A nanobody against a leucine-rich repeat protein from Blautia luti

The target, a leucine-rich repeat protein from Blautia luti or possibly one domain of it: MSLRTVTIGKNVTIIGTNAFYGCKKLSKVNGANNVVKIGNSSFTNCGSLSSITVSETVRIIGKQAFYNCKNFKTITIKTSALSTKTIGSNAFTGTYKKPTIKVPAKQMKTYKKLFGLKGMSSKAIYKK

The starting nanobody: QVQLQESGGGLVQPGGSLRLSCTASESLSSFVIMGWYRQISGKERELVARIWIKYGGTDYSDSVKGRFTITRDNTKNTVYLQMNSLKRGDTAVYYCNALRLRELDLDNIWGQGTQVTVSS

In silico complex, binder last:
């Protein structure tokens, strides 16, 4: 649980269930450009994680994936392919109270509703 | 049951070309990624080329960049691997692979493989 930085290899398409569960010192995640699935609880309780980029390739965000990431201030969403069926329950529950969420312009209204249903703070600021 | 049917393998001289085809039993829109892996005798299966179906991006192993090209034809549910400037080291069984999206899970689907032999 002492990891501060992780680099995801280019051949990795799945960040597994619980992969970084409880990694309280993890603050930086690099190299996730080819990820398709962010697994269930994969970043649960990563209290130092302040930002992440969800690449264009991502199709699935698992149940509680970012649960209790209390300092999760900035989230960049590049994928246009998310829906209520591809994000698990409580994926963003317990994140930062007023995070900035960058989303594709075409998905702005859809993602604001979607992420709220999955635990994103109602005070979140959505930008393109 | 989703099936992948490969064709186009065979024997070719060094410097020659082959085109592999992989036809899926359903629309390509069901897949996130399709691509080609190969198994050189005595080695682990390795990525050759892949295409992200929705956004169209491609990725190639370093050993084939500039020589191999992956493309697709959505109307035929088919992905192609054009293999140019073939070398003896390209001799392998080539497998089509597809990553199929289901709600909160992914199905990893493999073809049966097609032999490519580069020999004089």
């Amino acid at each position: 649980m002492s990891l501060r930085t992780v680099t995801i290899g280019k051949n990795v398409t799945i960040i597994g269930t619980n992969a970084f569960y409880g990694c309280k010192k993890l603050s930086k995640v690099n190299g996730a450009n080819n990820v398709v699935k962010i697994g269930n609880s994969s970043f649960t309780n990563c209290g130092s994680l302040s930002s992440i980029t969800v690449s264009e390739t991502v199709r699935i965000i698992g149940k509680q994936a970012f649960y209790n990431c209390k300092n999760f201030k900035t989230i960049t969403i590049k994928t246009s392919a998310l829906s209520t069926k591809t994000i698990g329950s409580n994926a963003f529950t317990g994140t930062y109270k007023k995070p900035t969420i960058k989303v594709p312009a075409k998905q702005m209204k859809t993602y604001k509703k979607l992420f709220g249903l999955k635990g994103m703070s109602s005070k979140a600021i959505y930008k393109k | 049951q989703v099936q992948l049917q490969e064709s186009g393998g065979g024997l070719v001289q060094p410097g020659g070309s082959l085109r592999l085809s992989c036809t899926a039993s359903e629309s390509l829109s069901s897949f996130v990624i399709m691509g080609w892996y190969r198994q050189i005798s005595g080695k682990e299966r390795e990525l050759v080329a892949r295409i992200w179906i929705k956004y169209g991006g491609t990725d190639y192993s370093d050993s084939v960049k500039g020589r191999f090209t992956i493309t697709r034809d959505n109307t035929k549910n088919t992905v192609y691997l054009q293999m140019n400037s073939l070398k003896r080291g390209d001799t392998a069984v080539y497998y089509c692979n597809a990553l199929r999206l289901r709600e909160l899970d992914l199905d990893n689907i493999w073809g049966q493989g097609t032999q490519v032999t580069v020999s004089s």

The site lay on loops of the target, where aliphatic side chains such as Ile14, Val36 and Ile60 sat among basic and polar ones, including Lys10, Asn34, Lys37, Thr57 and Arg59. The starting nanobody met it with all three binding loops. Val32 of CDR1 rested against target Val36 and Arg59, CDR2 reached target Lys10, Asn34 and Thr57, and CDR3 covered the aliphatic patch and extended to target Thr86, Ile87 and Gly88. Residues are numbered sequentially along each chain, without an antibody numbering scheme.

All structures and outcomes described here were predicted by computation, and none was measured. Each candidate was made from the running best, initially the starting nanobody, and compared with it.

1. The first candidate combined I33T+D105E. Binder Ile33 in CDR1 had only grazed target Thr13 and Val36, while Asp105 in CDR3 had formed a salt bridge with target Lys37. Predicted binding was reduced, and neither swap was kept. The candidate could not be placed reliably on the target, so its contacts were unknown. A more polar residue at position 33 or a longer acid at 105 might have been responsible, but the pair did not separate these possibilities.

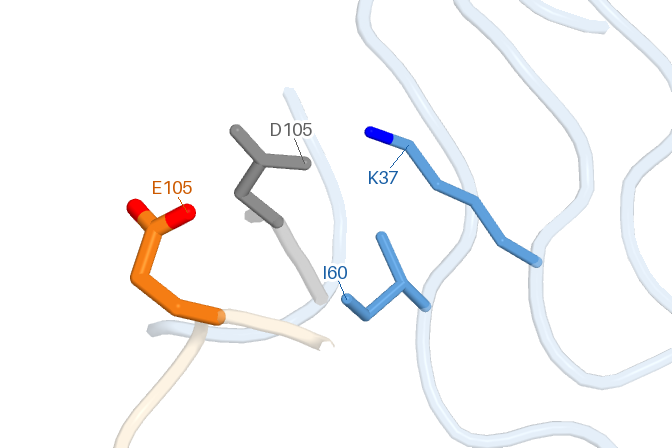
The D105E swap beside target Lys37 and Ile60, with the old side chain in gray, the new one in orange and target residues in blue. In every panel, a dashed line is a polar contact in that particular model; the description keeps to bonds found in a majority of the models.

2. D105S replaced binder Asp105, the salt-bridge partner of target Lys37, with a small neutral residue. The candidate scored below the starting design and was dropped. No dependable binding geometry emerged. Serine can form hydrogen bonds but cannot balance a lysine's charge, which suggested that an acid was useful here, at least in the starting design.

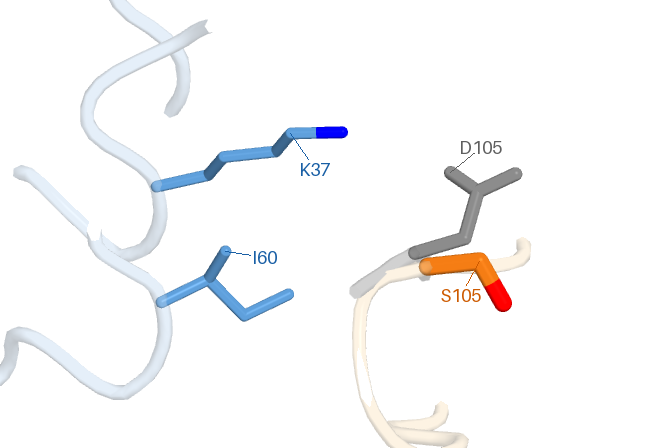
The D105S swap with target Lys37 and Ile60.

3. In CDR2, R50Q changed the arginine that had hydrogen-bonded to the backbone of target Lys10. This swap was predicted to weaken binding, and Arg50 stayed. The modelled complex was too uncertain to show what glutamine did. Being shorter and uncharged, it may have been less able to reach and hold the target backbone.

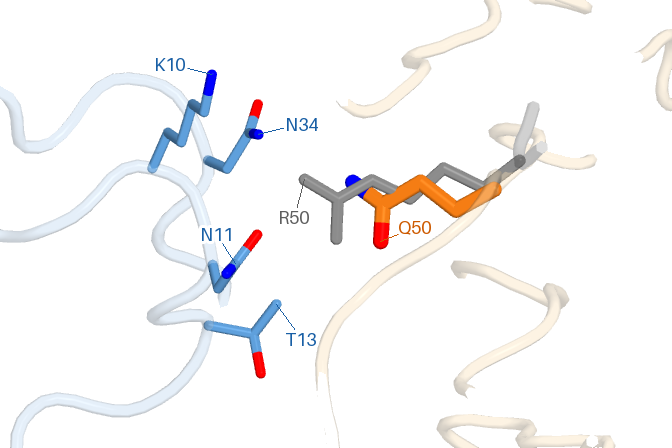
The R50Q swap near target Lys10, Asn11, Thr13 and Asn34.

4. L104I exchanged a CDR3 leucine for its isomer. Leu104 had lain against target Thr86, Ile87 and Gly88, with its backbone hydrogen-bonded to target Lys37. The change was computed to be unfavorable and was discarded. There was no trustworthy structure to inspect, but isoleucine branches closer to the backbone, and that shape could have disturbed either the packing or the hydrogen bond despite similar hydrophobicity.

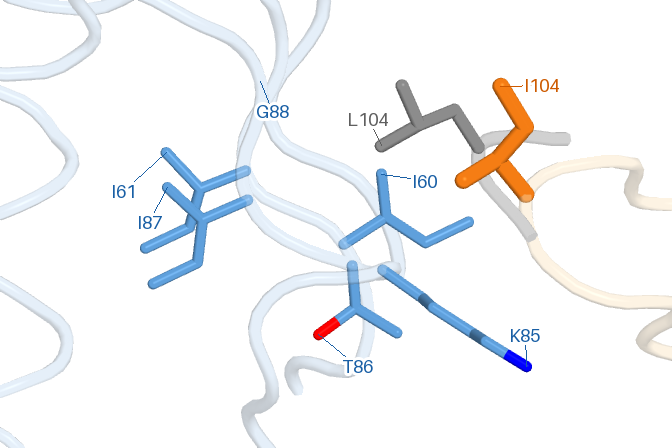
The L104I swap among target Ile60, Ile61, Lys85, Thr86, Ile87 and Gly88.

5. L101W put tryptophan in place of the CDR3 leucine that had rested on target Arg59 and Ile60. The candidate was predicted to bind worse, leaving the starting design as the running best. Its position on the target was unresolved. The indole ring plausibly needed more room than this part of the surface offered.

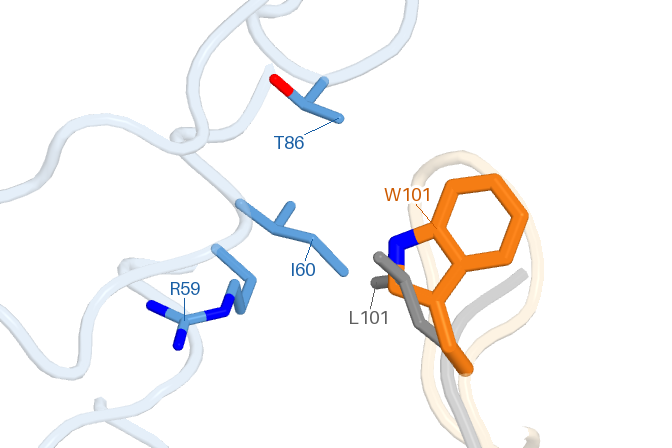
The L101W swap with target Arg59, Ile60 and Thr86.

6. R50Y+L106R altered CDR2 and CDR3 together. Binder Arg50 had bonded to the backbone of target Lys10, and binder Leu106 had sat against target Ile14, Val36 and Ile60. The pair scored below the running best and was set aside. No reliable complex was obtained. Arginine seemed poorly suited to a hydrophobic patch bordered by positive charges, but losing the hydrogen bond at position 50 could also have contributed.

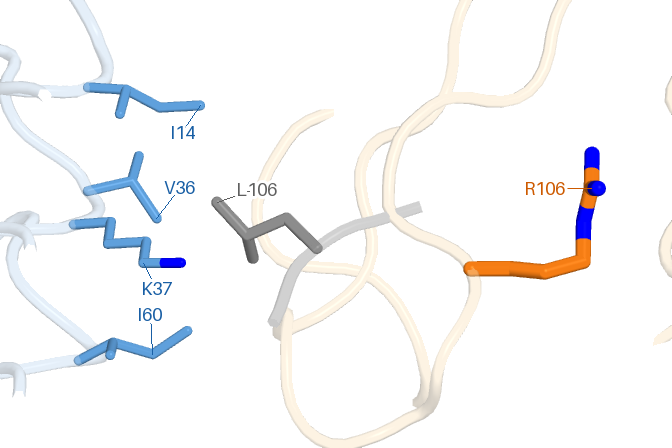
The L106R swap, with the variant laid onto the earlier design's pose, beside target Ile14, Val36, Lys37 and Ile60.

7. Y55S removed the aromatic ring of Tyr55 in CDR2, which had leaned on target Thr57. Predicted binding was improved, and the candidate became the running best. Ser55 made no persistent contact with the target, so the contacts did not explain the gain. A small polar residue may have let the loop settle more comfortably than the bulky ring had allowed.

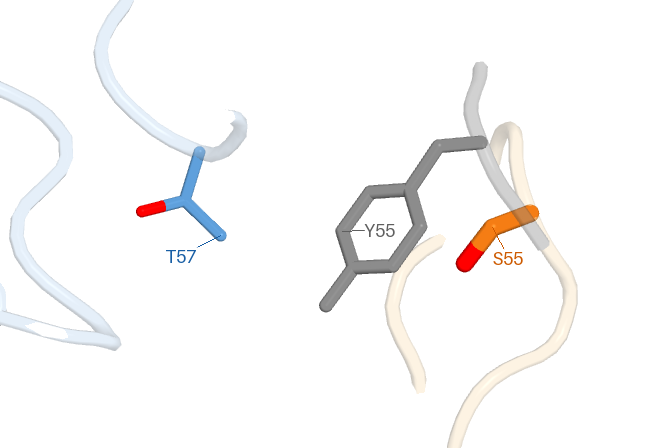
The Y55S swap next to target Thr57.

8. With Ser55 in place, L106F enlarged the CDR3 leucine that now touched target Ile14, Val36, Lys37 and Ile60. The candidate scored far below the running best, so Leu106 was retained. The prediction gave no settled arrangement for the complex. Since phenylalanine is also hydrophobic, the likely difficulty was fitting a broad, rigid ring into a space that suited leucine.

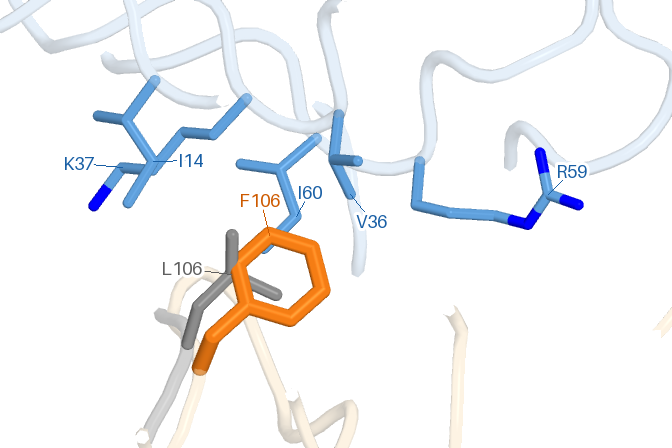
The L106F swap among target Ile14, Val36, Lys37, Arg59 and Ile60.

9. L101V shortened binder Leu101 where it met target Arg59 and Ile60. The swap was predicted to strengthen binding and joined Y55S in the running best. Val101 kept both packing partners, although the salt bridge between binder Asp105 and target Lys37 disappeared. Together with the tryptophan result, this suggested that position 101 preferred a compact side chain, whose fit could outweigh the loss of a nearby charge pair.

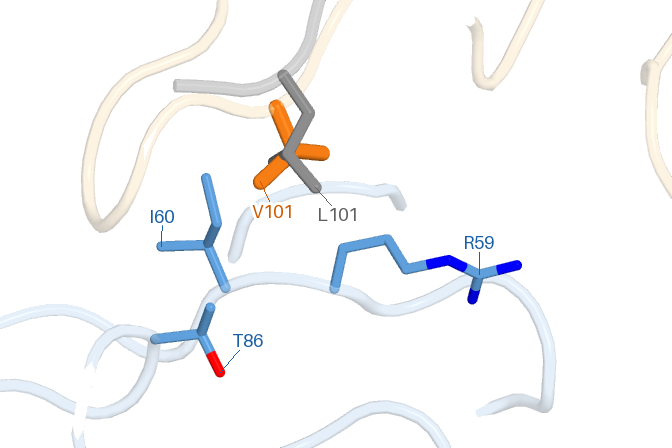
The L101V swap with target Arg59, Ile60 and Thr86.

10. W52S+L99D made two hydrophobic positions polar. Trp52 in CDR2 had covered target Asn34, Val36 and Thr57, whereas Leu99 in CDR3 had only brushed target Val36. Predicted binding was greatly reduced, and both swaps were rejected. New contacts could not be assigned with confidence. Loss of the broad indole surface was one plausible cause and a new charge near the target valine was another, but neither swap was tested alone.

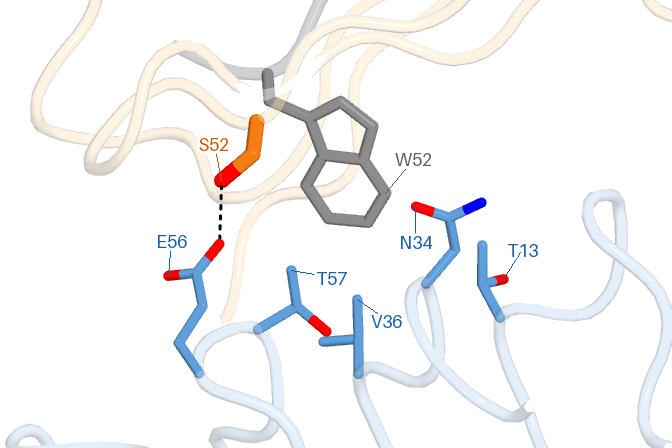
The W52S swap near target Thr13, Asn34, Val36, Glu56 and Thr57.

11. G57K+D59Y changed two CDR2 residues. Binder Gly57 had made no lasting target contact, and binder Asp59 had just reached target Asn34. The candidate was predicted to bind better, and both swaps were carried forward. Lys57 formed hydrogen bonds to target Asn34 and the backbone of target Asn33, plus a salt bridge with target Glu56, while Tyr59 lay against target Lys10 and Asn11. Nearby, binder Ile33 settled onto target Thr13 and Val36, binder Arg50 moved its hydrogen bond from the backbone of target Lys10 to that of Asn11, and binder Trp52 lost contact with target Val36. The gain probably reflected this wider interface, with a long cation reaching polar and acidic groups and a ring supplying packing surface, though the credit belonged to the pair.

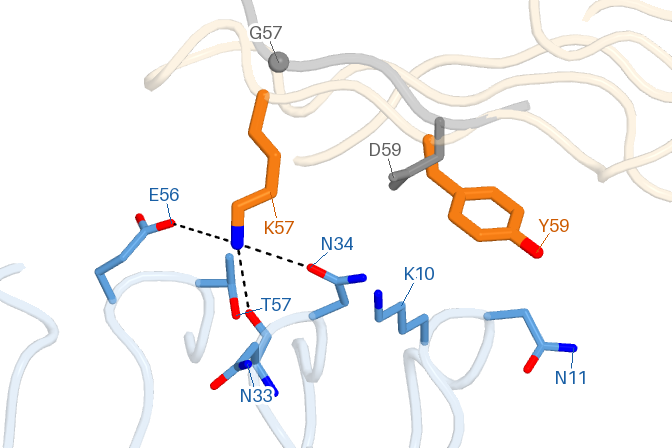
The G57K+D59Y swaps with target Lys10, Asn11, Asn33, Asn34, Glu56 and Thr57.

12. F31L replaced a CDR1 phenylalanine that had no consistent contact with the target. Predicted binding was essentially unchanged, and the running best kept Phe31. Leu31 likewise found no steady partner. Elsewhere, binder Lys54 gained a hydrogen bond to target Ser80 but also approached the like charge of target Arg59. Those effects may have cancelled, or both may have been small.

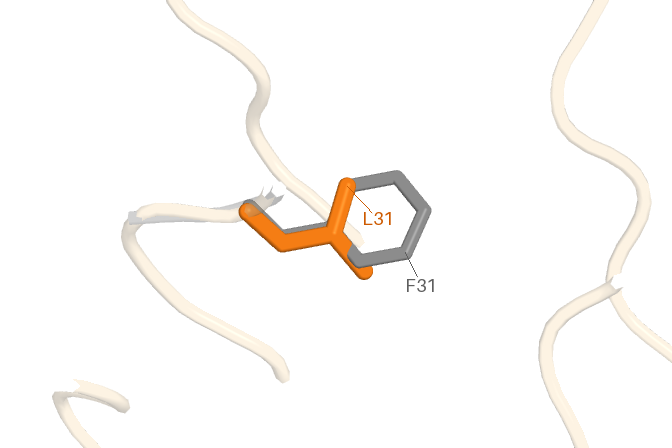
The F31L swap, with no target residue close enough to be drawn.

13. I33V+Y59D trimmed binder Ile33, which had rested on target Thr13 and Val36, and restored aspartate in place of binder Tyr59, which had touched target Lys10 and Asn11. The combination was computed to be unfavorable and was not adopted. Val33 had no stable target contact, Asp59 only skimmed target Asn34, and binder Lys57 lost its bonds to target Glu56 and the Asn33 backbone. Binder Arg50 regained the backbone of target Lys10, and binder Trp52 and Leu99 picked up target Val36 and Thr13, respectively. These contacts apparently did not compensate, although the cost could not be divided between the swaps.

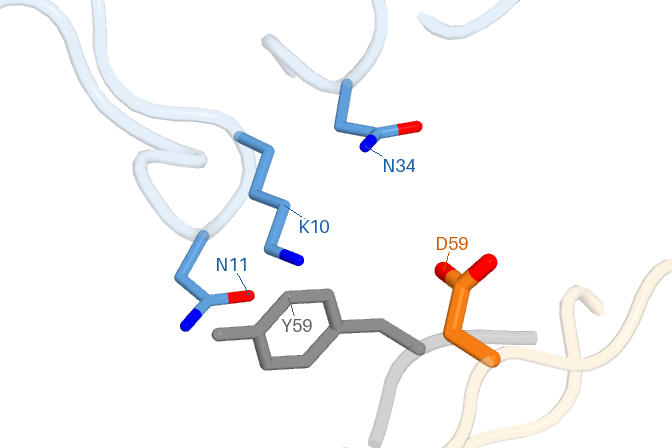
The Y59D swap beside target Lys10, Asn11 and Asn34.

14. E103G removed the side chain of Glu103 in CDR3, which had lightly touched target Ile60, Lys85 and Thr86. The candidate scored about level with the running best, which stayed as it was. Gly103 made the same marginal contacts. The glutamate therefore seemed to add little directly, despite having a target lysine nearby.

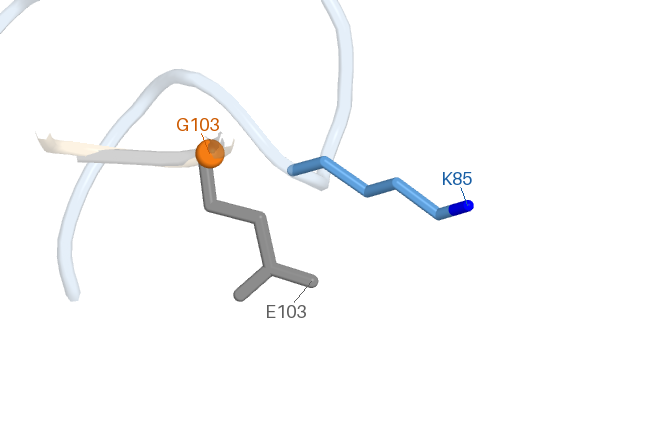
The E103G swap near target Lys85.

15. I33V, now alone, took one carbon from the binder isoleucine lying against target Thr13 and Val36. The swap was predicted to weaken binding, and Ile33 remained. Val33 no longer held a steady contact, while binder Trp52 and Leu99 again met target Val36 and Thr13, respectively. Binder Lys57 once more lost its salt bridge to target Glu56 and its hydrogen bond to the backbone of target Asn33, even with Tyr59 present. The extra reach of isoleucine thus appeared both to provide local packing and to help position CDR2.

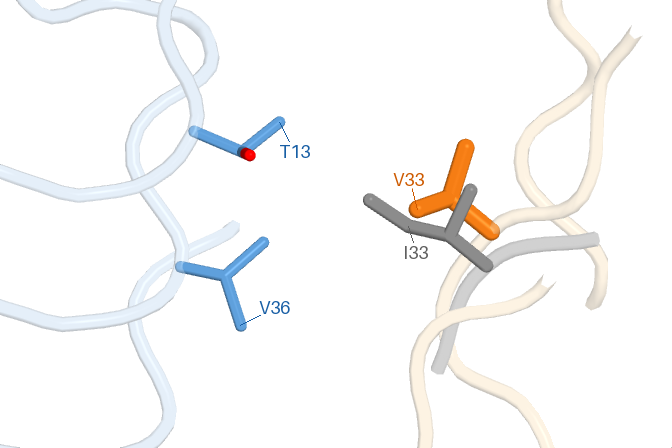
The I33V swap with target Thr13 and Val36.

16. E103I placed a branched hydrophobic residue where binder Glu103 had grazed target Ile60, Lys85 and Thr86. This candidate scored below the running best and was dropped. Ile103 kept only a faint contact with target Lys85. Binder Asp105 recovered its salt bridge with target Lys37, but binder Leu104 lost its backbone hydrogen bond to that lysine and its packing against target Lys63, and binder Lys57 lost its salt bridge with target Glu56. Because glycine had been tolerated, the likely cause was isoleucine's branched bulk shifting the loop, more than the missing charge.

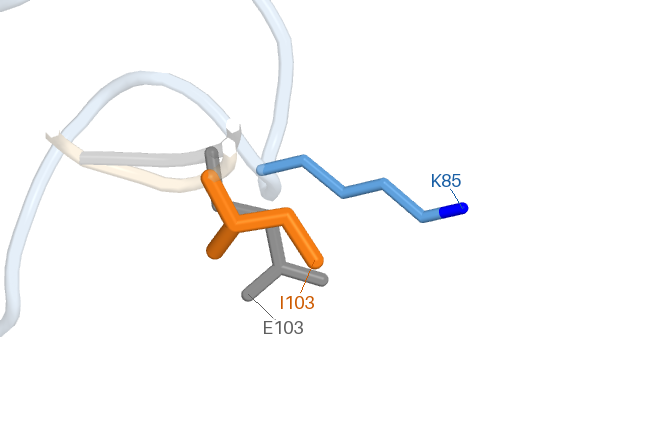
The E103I swap near target Lys85.

17. D105E lengthened binder Asp105, which by then made only glancing contact with target Lys37 and Ile60. Predicted binding was about the same, and the swap was not taken up. Glu105 did form a salt bridge with target Lys37, but the cost of ordering and partly desolvating the longer side chain may have offset it. The result pointed toward I33T as the trouble in the first candidate, though only tentatively, since the surrounding design had changed.

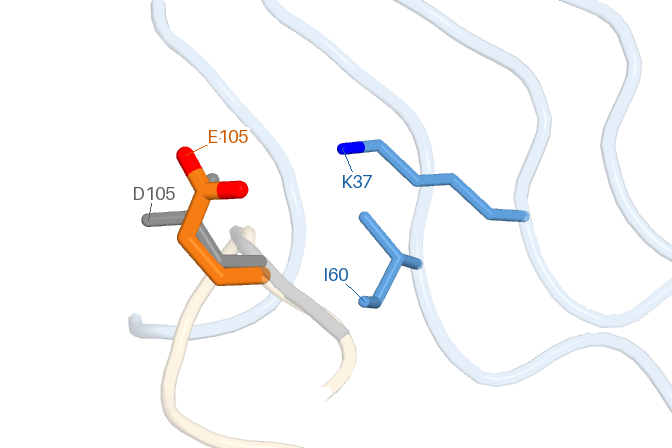
The D105E swap with target Lys37 and Ile60.

The best design overall was candidate 11, which carried Y55S+G57K+D59Y+L101V. It was predicted to bind far better than the starting nanobody, and its interface was modelled with confidence.

The final sequence: QVQLQESGGGLVQPGGSLRLSCTASESLSSFVIMGWYRQISGKERELVARIWIKSGKTYYSDSVKGRFTITRDNTKNTVYLQMNSLKRGDTAVYYCNALRVRELDLDNIWGQGTQVTVSS

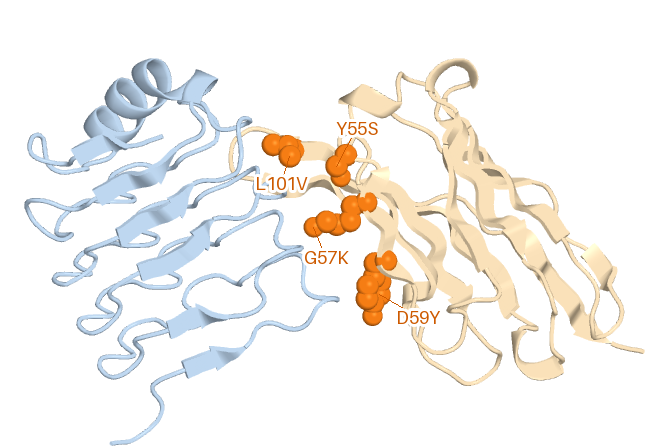
The whole final complex, with the target in pale blue, the binder in pale orange and the side chains that differ from the start as orange spheres.

Against this target, the predictions favored closely fitting aliphatic side chains in CDR3 and CDR1. In CDR3, Leu106 covered target Ile14, Val36, Lys37 and Ile60, and the compact Val101 met target Arg59 and Ile60. Binder Leu104 lay against target Ile60, Lys63 and Thr86 through Gly88, with its backbone bonded to target Lys37. In CDR1, Val32, which was never varied, touched target Val36 and Arg59, and position 33 needed the length of isoleucine to hold target Thr13 and Val36.

In CDR2, the predictions favored long hydrogen-bond donors alongside aromatic rings. Binder Arg50 reached the backbone of target Asn11, and binder Trp52 covered target Asn34 and Thr57. Introduced together, binder Lys57 engaged target Asn33, Asn34 and Glu56, and binder Tyr59 rested on target Lys10 and Asn11. At binder position 55, a small serine was preferred to tyrosine.

The predictions argued against large rings at binder positions 101 and 106, isoleucine at 103 and 104, and shortening to valine at 33 or glutamine at 50. Charges at 99 and 106 and removal of the Trp52 ring also looked risky, though each was tried only in a pair. Position 105 accepted either acid, while serine there was disfavored in the starting design, and leucine at 31 or glycine at 103 made little difference. Overall, predicted binding was best served by preserving the shape of the hydrophobic contacts while extending CDR2 across the neighboring polar loops.